# Mutating a minibinder against a Campylobacterales protein

The target is a dinitrogenase iron-molybdenum cofactor biosynthesis domain-containing protein from Campylobacterales.

Target sequence: MKIVTFNELDASFIDDKHTVEHFQSGCSGDAQVVIMDIDTIFDFEENKGTVCADKYISVAVIDDDGDYEAFKNFGIDAWVKAEDLKDLNSLLNLIEKRSLS

Starting binder sequence: NNLSIEEQVDLFIETAFSIAKELQSNPKISNKELLISRSKFRDFSDYVFSNLEKNPEVYKKHYRTLKRFYIQIIKRFEKALSQ

Here is the predicted structure of the unmutated complex.
Amino acid sequence: MKIVTFNELDASFIDDKHTVEHFQSGCSGDAQVVIMDIDTIFDFEENKGTVCADKYISVAVIDDDGDYEAFKNFGIDAWVKAEDLKDLNSLLNLIEKRSLS
Amino acid sequence: NNLSIEEQVDLFIETAFSIAKELQSNPKISNKELLISRSKFRDFSDYVFSNLEKNPEVYKKHYRTLKRFYIQIIKRFEKALSQ
């Protein structure tokens, strides 16, 4: 999948079969998955129209239970706790399976 | 009309989101209007944070998230005022 990250995320958490880019000015609108955290949620909201494909899945990295309540206001599709980032790849594989089927 | 502390948290988040959208979508807001809006947001924020300090369970759950939102919105006001 084409993945854009808004937050600082170690690329080792994501399988090499995905194309991963960190968000920067001038990204094209073809991201199938976007990843952000509470510190970058407004960067996502401001740029989703230029970064994301017509159909995409948003993933929030949560490091505090209070972050979840905040993310519900943005219509985020999936989340993973920062302490559980080793499981991020399993979530991405599930998204790829459901989004392609 | 006294909002519960949980309702104040929800309103703060909604207000932060609304401000971010307005600042992005309307680059022609005057500096006078920006200063007024920032002052109102700071006053509202002071009210909410003061009430969080009186509610230890809600403070523990939400303070860090709301503080992070506050910082991001203040940065956006400062950016708009610098232009």

All structures and changes in binding described here are computed predictions, not laboratory measurements.

## Mutant 1

Q: The binder's arginine 38 (helix 2) and isoleucine 74 (helix 3) change to leucine, and threonine 65 (helix 3) to valine. Only Thr65 steadily touches the target, resting on Ile38 and Gly66 and hydrogen-bonding to Asp67. In your opinion, does predicted affinity go up or down?

A: Neither direction, it seems, so the starting design remains the running best. Val65 lies against target Ile38, Asp67 and Ala70. Its threonine-like shape may let packing make up for the lost hydrogen bonds.

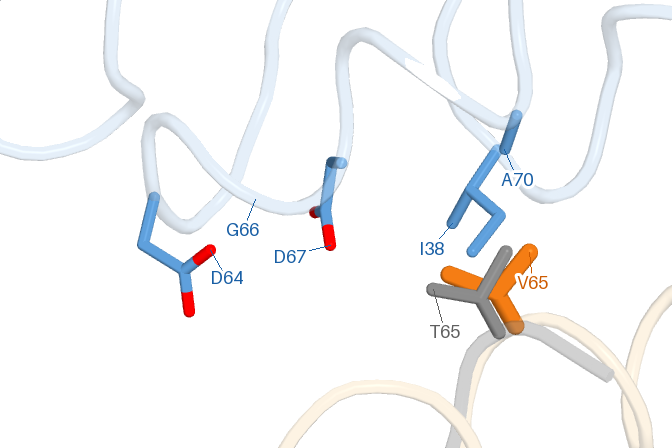
Threonine 65 to valine, with the old side chain gray, the new one orange, and target residues including Ile38, Asp67 and Ala70 blue. Dashes in these pictures mark polar contacts in a single prediction; only those that persist from model to model count as bonds in the text.

## Mutant 2

Q: Binder Ala20, in helix 1, touches target Phe42. Determine whether the alanine 20 to valine mutant retains, exceeds or falls short of the running best's predicted binding.

A: It far exceeds it and becomes the running best. Val20 reaches target Glu46 as well as Phe42, so the larger hydrophobic side chain probably fills space that alanine leaves empty.

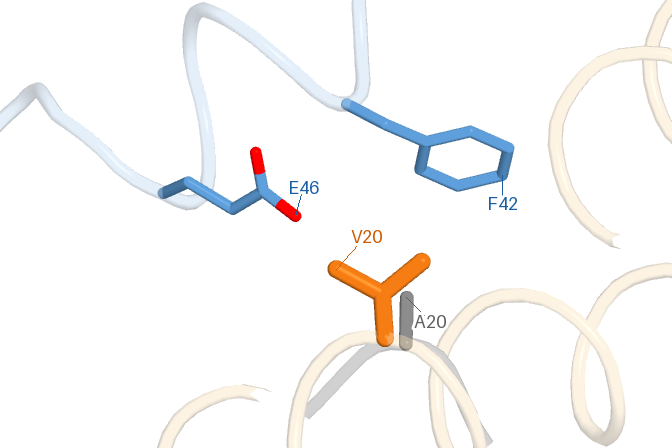
Alanine 20 to valine, beside target Phe42 and Glu46.

## Mutant 3

Q: Binder Val20 touches target Phe42 and Glu46, binder Thr65 meets target Ile38, Gly66 and Asp67, and binder Ile74 has no lasting partner. Is combining valine 20 to alanine, threonine 65 to valine and isoleucine 74 to leucine harmful or helpful?

A: Very harmful, by prediction. Ala20 keeps only target Phe42, and Val65 only target Ile38. Position 20 is the likeliest cause, since mutant 1 tolerates the other two mutations.

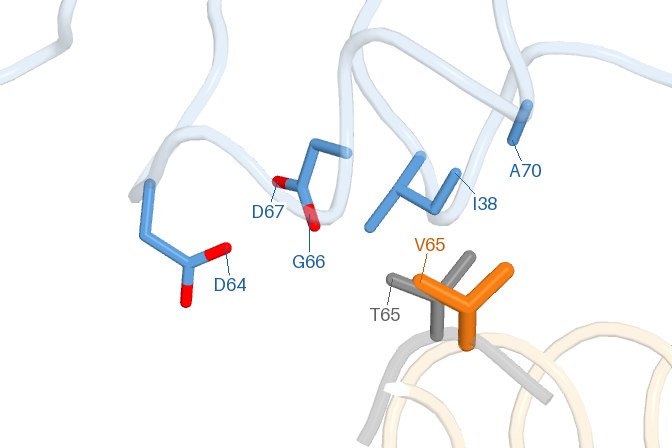
Threonine 65 to valine, near target Ile38, Gly66 and Asp67.

## Mutant 4

Q: Binder Arg68, in helix 3, forms a salt bridge with target Asp39. Could you tell me whether the arginine 68 to aspartate mutant loses or gains affinity?

A: It loses predicted affinity. Asp68 puts a negative charge beside target Asp39, presumably turning attraction into repulsion.

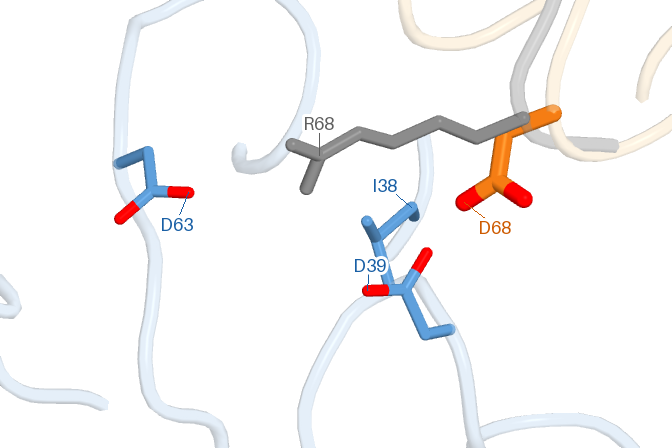
Arginine 68 to aspartate, with target Ile38, Asp39 and Asp63.

## Mutant 5

Q: This mutant changes glutamine 24 to phenylalanine in helix 1, and tyrosine 59 to histidine and phenylalanine 69 to leucine in helix 3. Gln24 hydrogen-bonds to the backbone of target Glu46, Tyr59 has no regular partner, and Phe69 touches target Ile38, Ile41, Phe42 and Ala70. Is it an upgrade?

A: Yes, a predicted upgrade, and all three mutations carry forward. Phe24 rests on target Glu46, Leu69 keeps target Ile38 and Phe42, and His59 stays off the interface. Binder Arg68 gains a salt bridge to target Asp64, while binder Arg64 loses its bridge to target Asp63. The smaller leucine may let helix 3 settle differently, but no single mutation can take the credit.

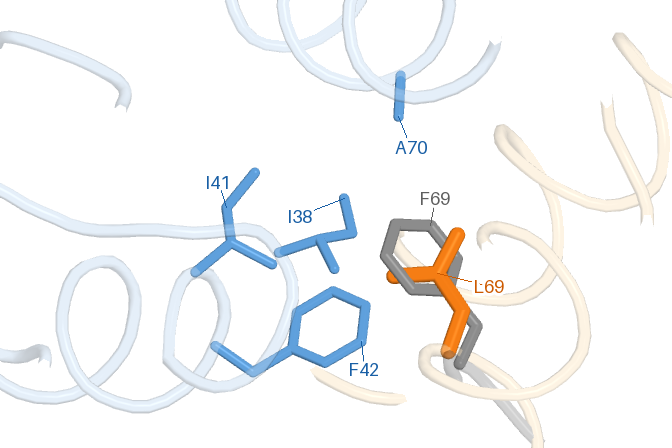
Phenylalanine 69 to leucine, with target Ile38, Ile41, Phe42 and Ala70.

## Mutant 6

Q: Binder Leu23, in helix 1, makes no lasting contact with the target. Would you say leucine 23 to isoleucine pushes affinity up or down?

A: Neither, in the prediction, and the running best stands. Ile23 also lacks a target partner, which probably explains the tie. Binder Phe24 slips off target Glu46 at no evident cost.

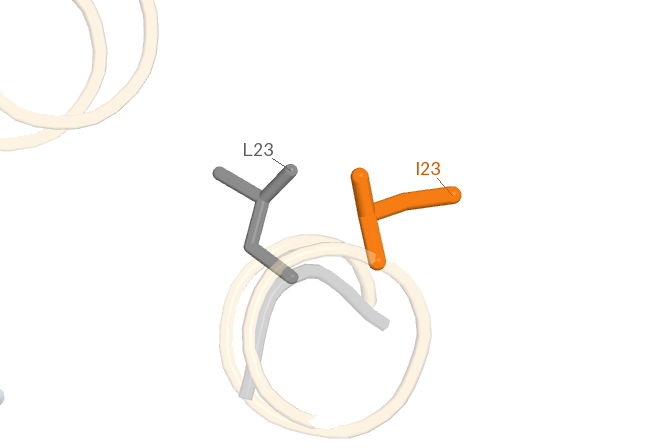
Leucine 23 to isoleucine, with no target residue near enough to draw.

## Mutant 7

Q: Binder Arg76, in helix 3, leans on target Phe42 and forms salt bridges with target Asp43 and Glu46. Does the arginine 76 to tyrosine mutant retain, exceed or fall short of the running best's modelled binding?

A: It falls short. Tyr76 offers only a hydrogen bond to target Glu46. Binder Lys79 picks up a salt bridge to that glutamate, but apparently cannot replace the positive charge at position 76.

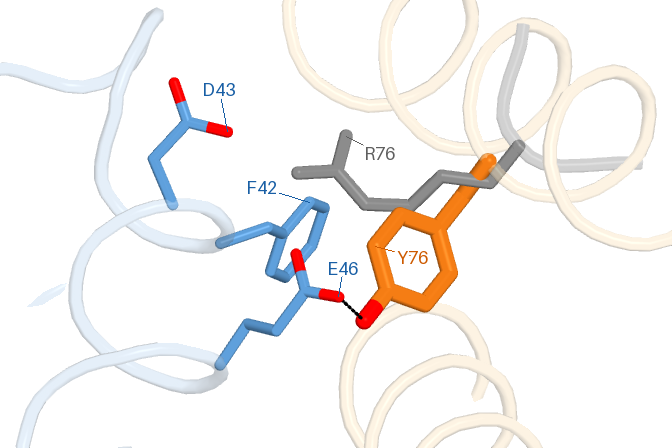
Arginine 76 to tyrosine, beside target Phe42, Asp43 and Glu46.

## Mutant 8

Q: Aspartate 10 changes to serine and phenylalanine 17 to aspartate in helix 1, and glutamine 72 to histidine in helix 3. Asp10 has no regular partner, and Phe17 touches target Glu45 and Phe74. Gln72 rests on target Asp39 and Phe42 and hydrogen-bonds to the backbone of target Ile38. Is this harmful or helpful?

A: Very harmful, the prediction says. Ser10 remains unpartnered, Asp17 keeps only target Phe74, and His72 hydrogen-bonds to target Asp39 instead of Ile38. Placing a charge against an aromatic ring at position 17 is a plausible cause, though not an isolated one.

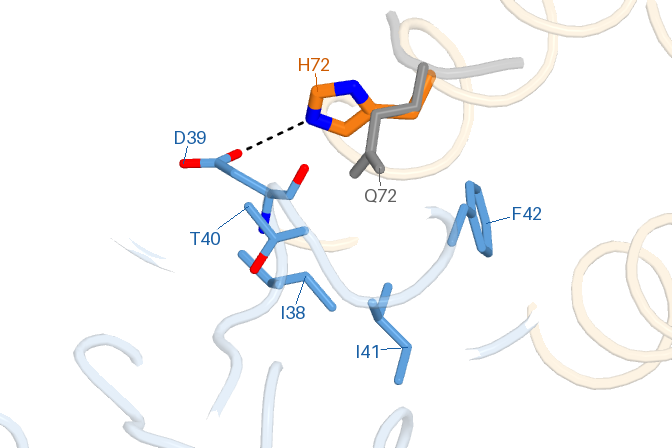
Glutamine 72 to histidine, near target Ile38, Asp39 and Phe42.

## Mutant 9

Q: Phenylalanine 24 changes to tyrosine, arginine 68 to phenylalanine and glutamine 72 to isoleucine. Phe24 touches target Glu46, Arg68 pairs with target Asp39, Asp63 and Asp64, and Gln72 meets target Ile38, Asp39 and Phe42. Can you tell me whether affinity is lost or gained?

A: Much predicted affinity is lost. The binder cannot be placed reliably, so its new contacts are unknown. Hydrophobic side chains at 68 and 72 cannot supply the old salt bridges and hydrogen bond, which may be why.

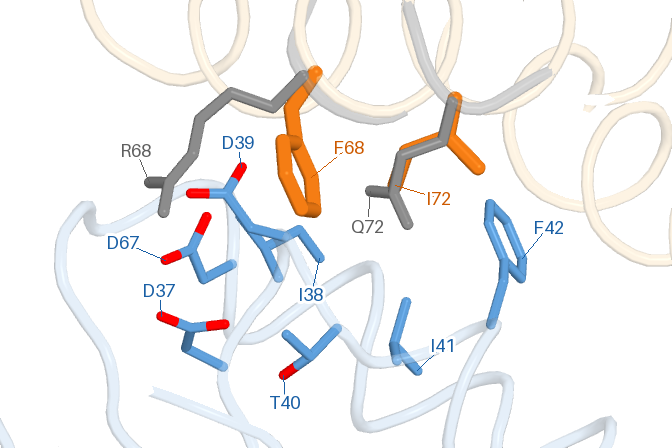
Arginine 68 to phenylalanine and glutamine 72 to isoleucine, overlaid on the earlier pose near target Ile38, Asp39 and Phe42.

## Mutant 10

Q: Glutamate 14 changes to lysine and phenylalanine 24 to methionine in helix 1, and aspartate 46 to serine in helix 2. Only Phe24 consistently touches the target, at Glu46. Is this an upgrade?

A: Yes, a computed upgrade, and all three mutations join the running best. Met24 lies along target Glu45 and Glu46, Lys14 grazes target Asn73, and Ser46 has no lasting partner. Flexible methionine may fit better, and a less negative binder may suit this acidic surface, but the effects cannot be separated.

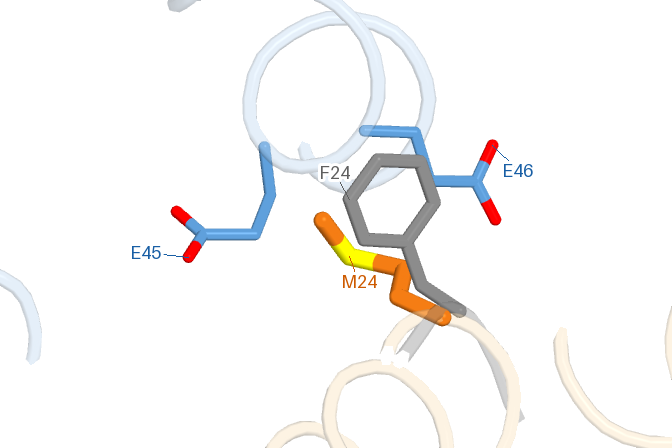
Phenylalanine 24 to methionine, beside target Glu45 and Glu46.

## Mutant 11

Q: Binder Ile13, in helix 1, sits against target Ala70 and Phe74. In your view, does isoleucine 13 to tyrosine move predicted affinity up or down?

A: Neither way, it seems, so isoleucine stays. Tyr13 touches target Glu69, Ala70 and Asn73 and hydrogen-bonds to the backbone of target Gly66. It leaves target Phe74, however, so gains and losses may cancel.

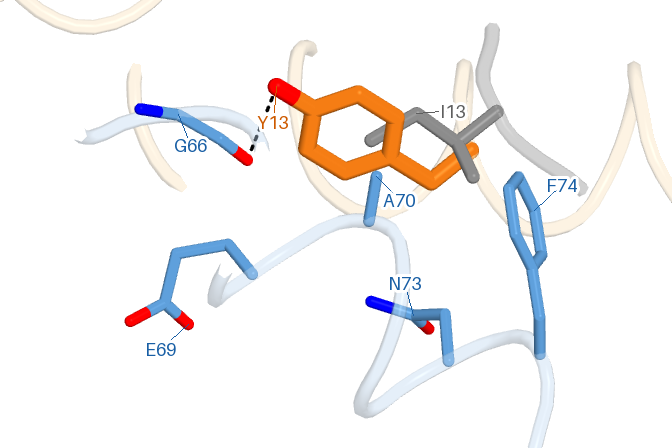
Isoleucine 13 to tyrosine, with target Gly66, Glu69, Ala70, Asn73 and Phe74.

## Mutant 12

Q: Isoleucine 13 changes to leucine and, in helix 3, histidine 62 to threonine and arginine 64 to histidine. Ile13 touches target Ala70 and Phe74, His62 touches target Glu69, and Arg64 forms a salt bridge with target Asp64. Determine whether this retains, exceeds or falls short of the running best's expected binding.

A: It falls far short. Leu13 keeps isoleucine's partners and adds target Asn73, but Thr62 loses contact and His64 only brushes target Asp64. Binder Arg68 also loses its bridges to target Asp64 and Asp67, suggesting that the trouble lies in helix 3.

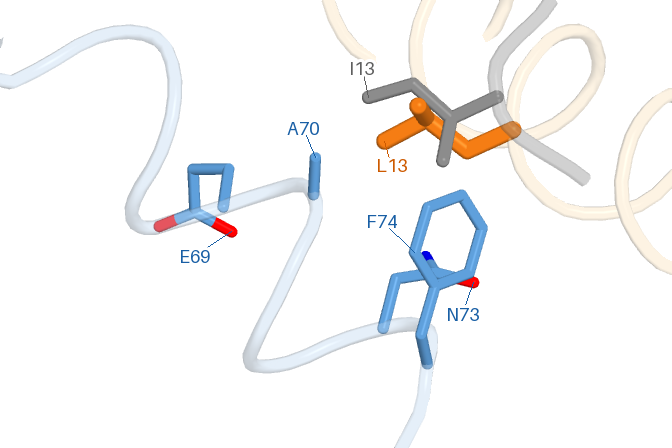
Isoleucine 13 to leucine, near target Ala70, Asn73 and Phe74.

## Mutant 13

Q: Binder Arg64 lies against target Asp64 and pairs with its charge. Is arginine 64 to aspartate harmful or helpful?

A: Harmful, as modelled. The binder's new aspartate sits near target Asp64, and binder Arg68 again loses its bridges to target Asp64 and Asp67. Repulsion probably unsettles this charge network.

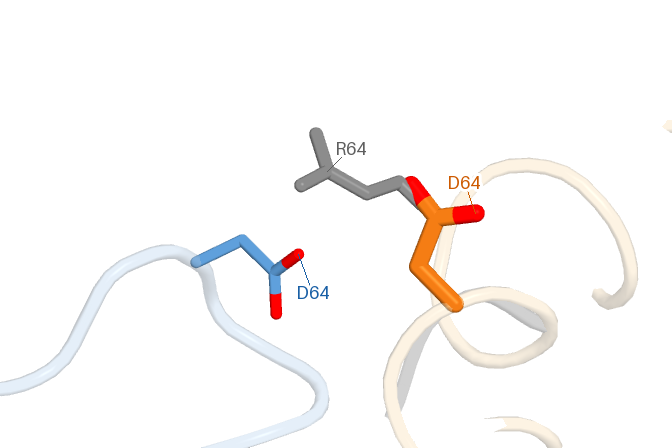
Binder arginine 64 to aspartate, beside target Asp64.

## Mutant 14

Q: Binder Ile13 contacts target Ala70 and Phe74. Would you tell me whether the isoleucine 13 to valine mutant loses or gains affinity?

A: Neither gain nor loss is predicted, and the running best is unchanged. Val13 keeps the same partners, so isoleucine's extra carbon appears dispensable.

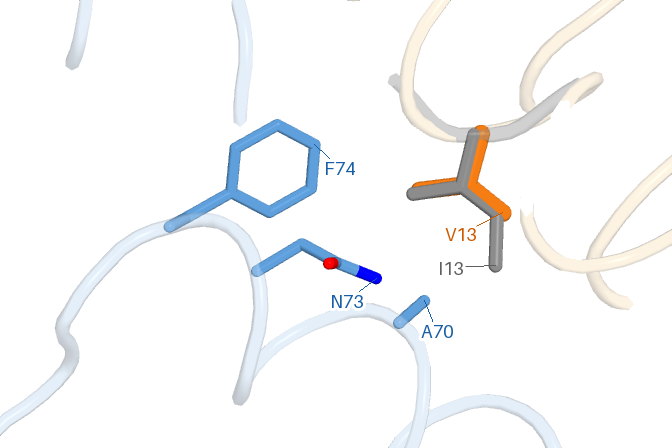
Isoleucine 13 to valine, with target Ala70, Asn73 and Phe74.

## Mutant 15

Q: Binder Val20 nestles against target Phe42 and Glu46. Is valine 20 to alanine an upgrade?

A: No, a large predicted downgrade. Ala20 reaches only target Phe42, and binder Lys21 and Met24 both let go of target Glu45. This mirrors mutant 2 and suggests that valine's bulk also supports neighbouring contacts.

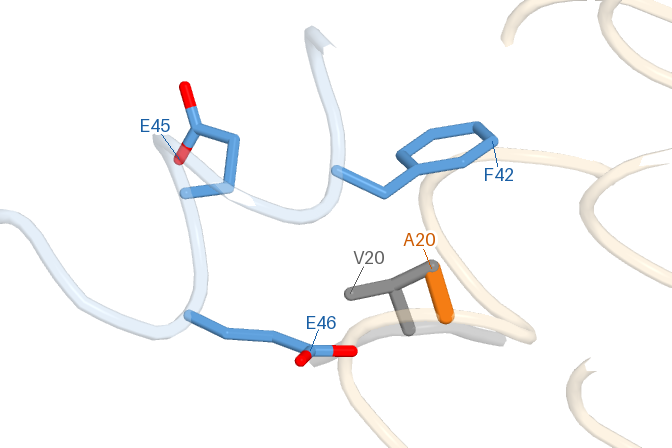
Valine 20 to alanine, beside target Phe42, Glu45 and Glu46.

## Mutant 16

Q: Binder Thr65 touches target Ile38 and Gly66 and hydrogen-bonds to the backbone and side chain of target Asp67. Do you think threonine 65 to tyrosine pushes predicted affinity up or down?

A: Far down. Tyr65 touches target Ile38, Ala70 and Phe74 but not Asp67, and binder Lys61 loses its backbone hydrogen bond to target Gly66. Since mutant 1 tolerates valine here, excess bulk is a likelier cause than the missing bonds to Asp67 alone.

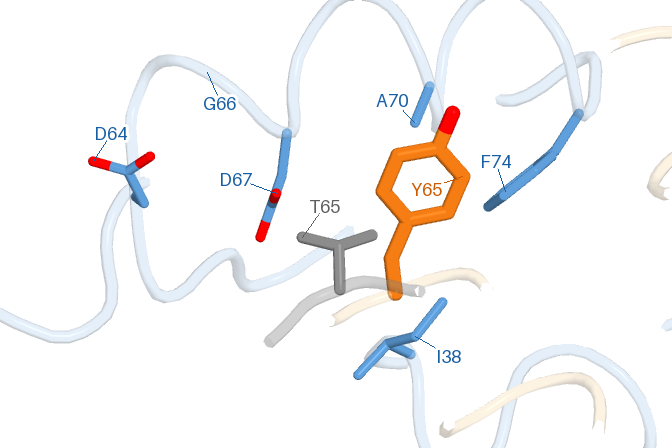
Threonine 65 to tyrosine, near target Ile38, Gly66, Asp67, Ala70 and Phe74.

## Mutant 17

Q: Phenylalanine 17 changes to tyrosine, threonine 65 to asparagine and leucine 69 to alanine. Phe17 touches target Ile41, Phe42, Glu45 and Phe74; Thr65 meets target Ile38, Gly66 and Asp67; and Leu69 covers target Ile38 and Phe42. Is this harmful or helpful?

A: Very harmful, as computed. Tyr17 hydrogen-bonds to target Glu45 but leaves Ile41 and Phe42, Asn65 keeps only target Asp67, and Ala69 scarcely reaches target Phe42. Together they probably leave the hydrophobic patch poorly covered.

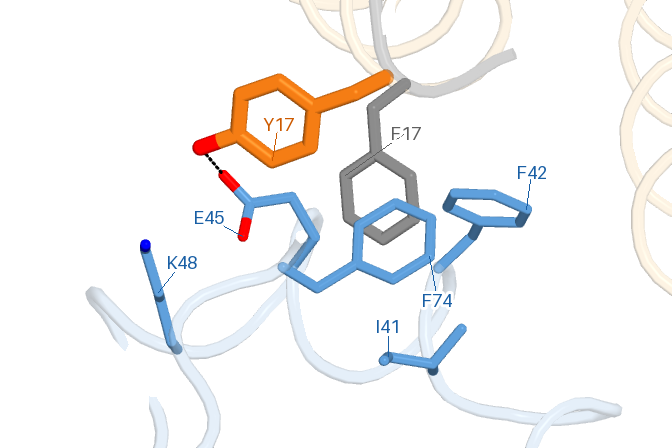
Phenylalanine 17 to tyrosine, near target Ile41, Phe42, Glu45 and Phe74.

## Mutant 18

Q: Isoleucine 13 changes to arginine, lysine 14 to leucine and glutamine 72 to tryptophan. Ile13 touches target Ala70 and Phe74, Lys14 grazes target Asn73, and Gln72 meets target Ile38, Asp39 and Phe42. Could you say whether this mutant loses or gains affinity?

A: Predicted affinity drops sharply, and no trustworthy arrangement of the complex emerges to explain it. Arginine may suit its hydrophobic site poorly, or tryptophan may be too large.

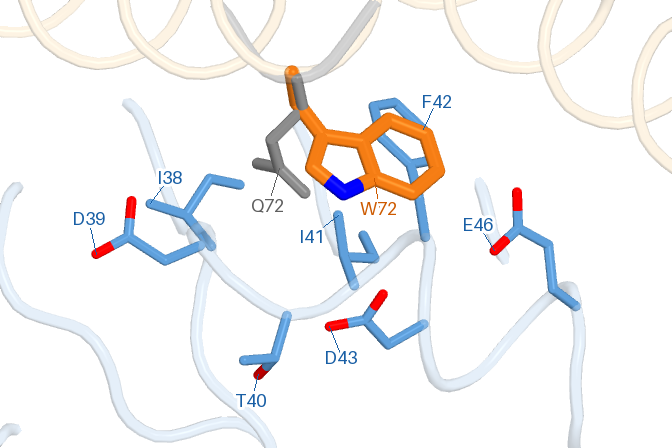
Glutamine 72 to tryptophan, overlaid on the earlier pose near target Ile38, Asp39 and Phe42.

## Mutant 19

Q: Lysine 14 changes to isoleucine, arginine 68 to tyrosine and arginine 76 to valine. Lys14 brushes target Asn73, Arg68 pairs with target Asp39, Asp63, Asp64 and Asp67, and Arg76 with target Asp43 and Glu46. Is this an upgrade?

A: No, a steep predicted downgrade. The binder's placement is too uncertain to reveal new contacts, but stripping positive charge from a binder facing so many acidic residues is a likely cause.

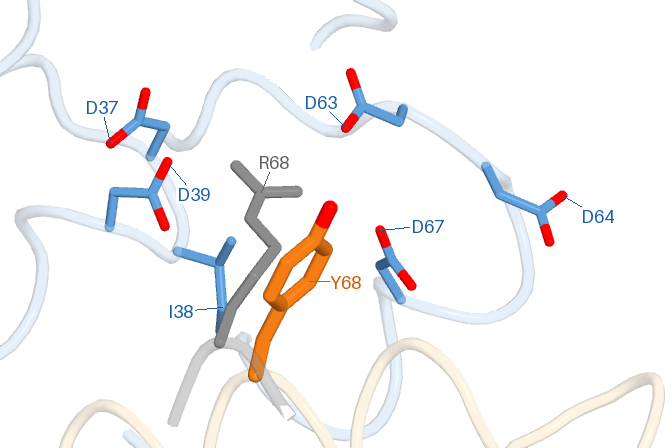
Arginine 68 to tyrosine, overlaid on the earlier pose near target Asp39, Asp63, Asp64 and Asp67.

## What this target wants from a binder

The overall best is mutant 10, predicted to bind far better than the starting design. It carries Val20 from mutant 2, His59 and Leu69 from mutant 5, and its own Lys14, Met24 and Ser46.

Final binder sequence: NNLSIEEQVDLFIKTAFSIVKELMSNPKISNKELLISRSKFRDFSSYVFSNLEKNPEVHKKHYRTLKRLYIQIIKRFEKALSQ

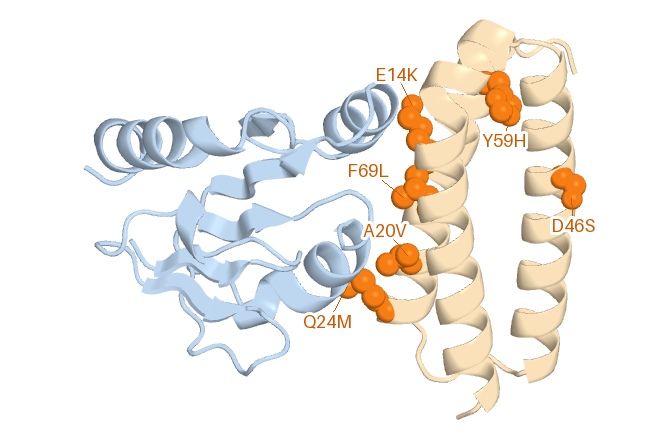
The final complex, with the target pale blue, the binder pale orange, and side chains that differ from the start as orange spheres.

The predictions favor covering the target's hydrophobic patch (Ile38, Ile41, Phe42, Ala70 and Phe74) with binder helices 1 and 3. On the binder, valine rather than alanine at 20 is the clearest gain. Phe17, Met24, Leu69 and the backbone-bonding Gln72 also appear suitable, though they are tested only in combinations. Position 13 accepts isoleucine, valine or tyrosine, while 65 seems to need something compact, such as threonine.

Around that patch, the predictions favor positive charge: binder Arg64 and Arg68 facing the target's loop aspartates, and binder Arg76 facing target Asp43 and Glu46. They disfavor reversing or removing those charges, shrinking position 20, crowding position 65 and, less certainly, putting an acidic side chain at 17.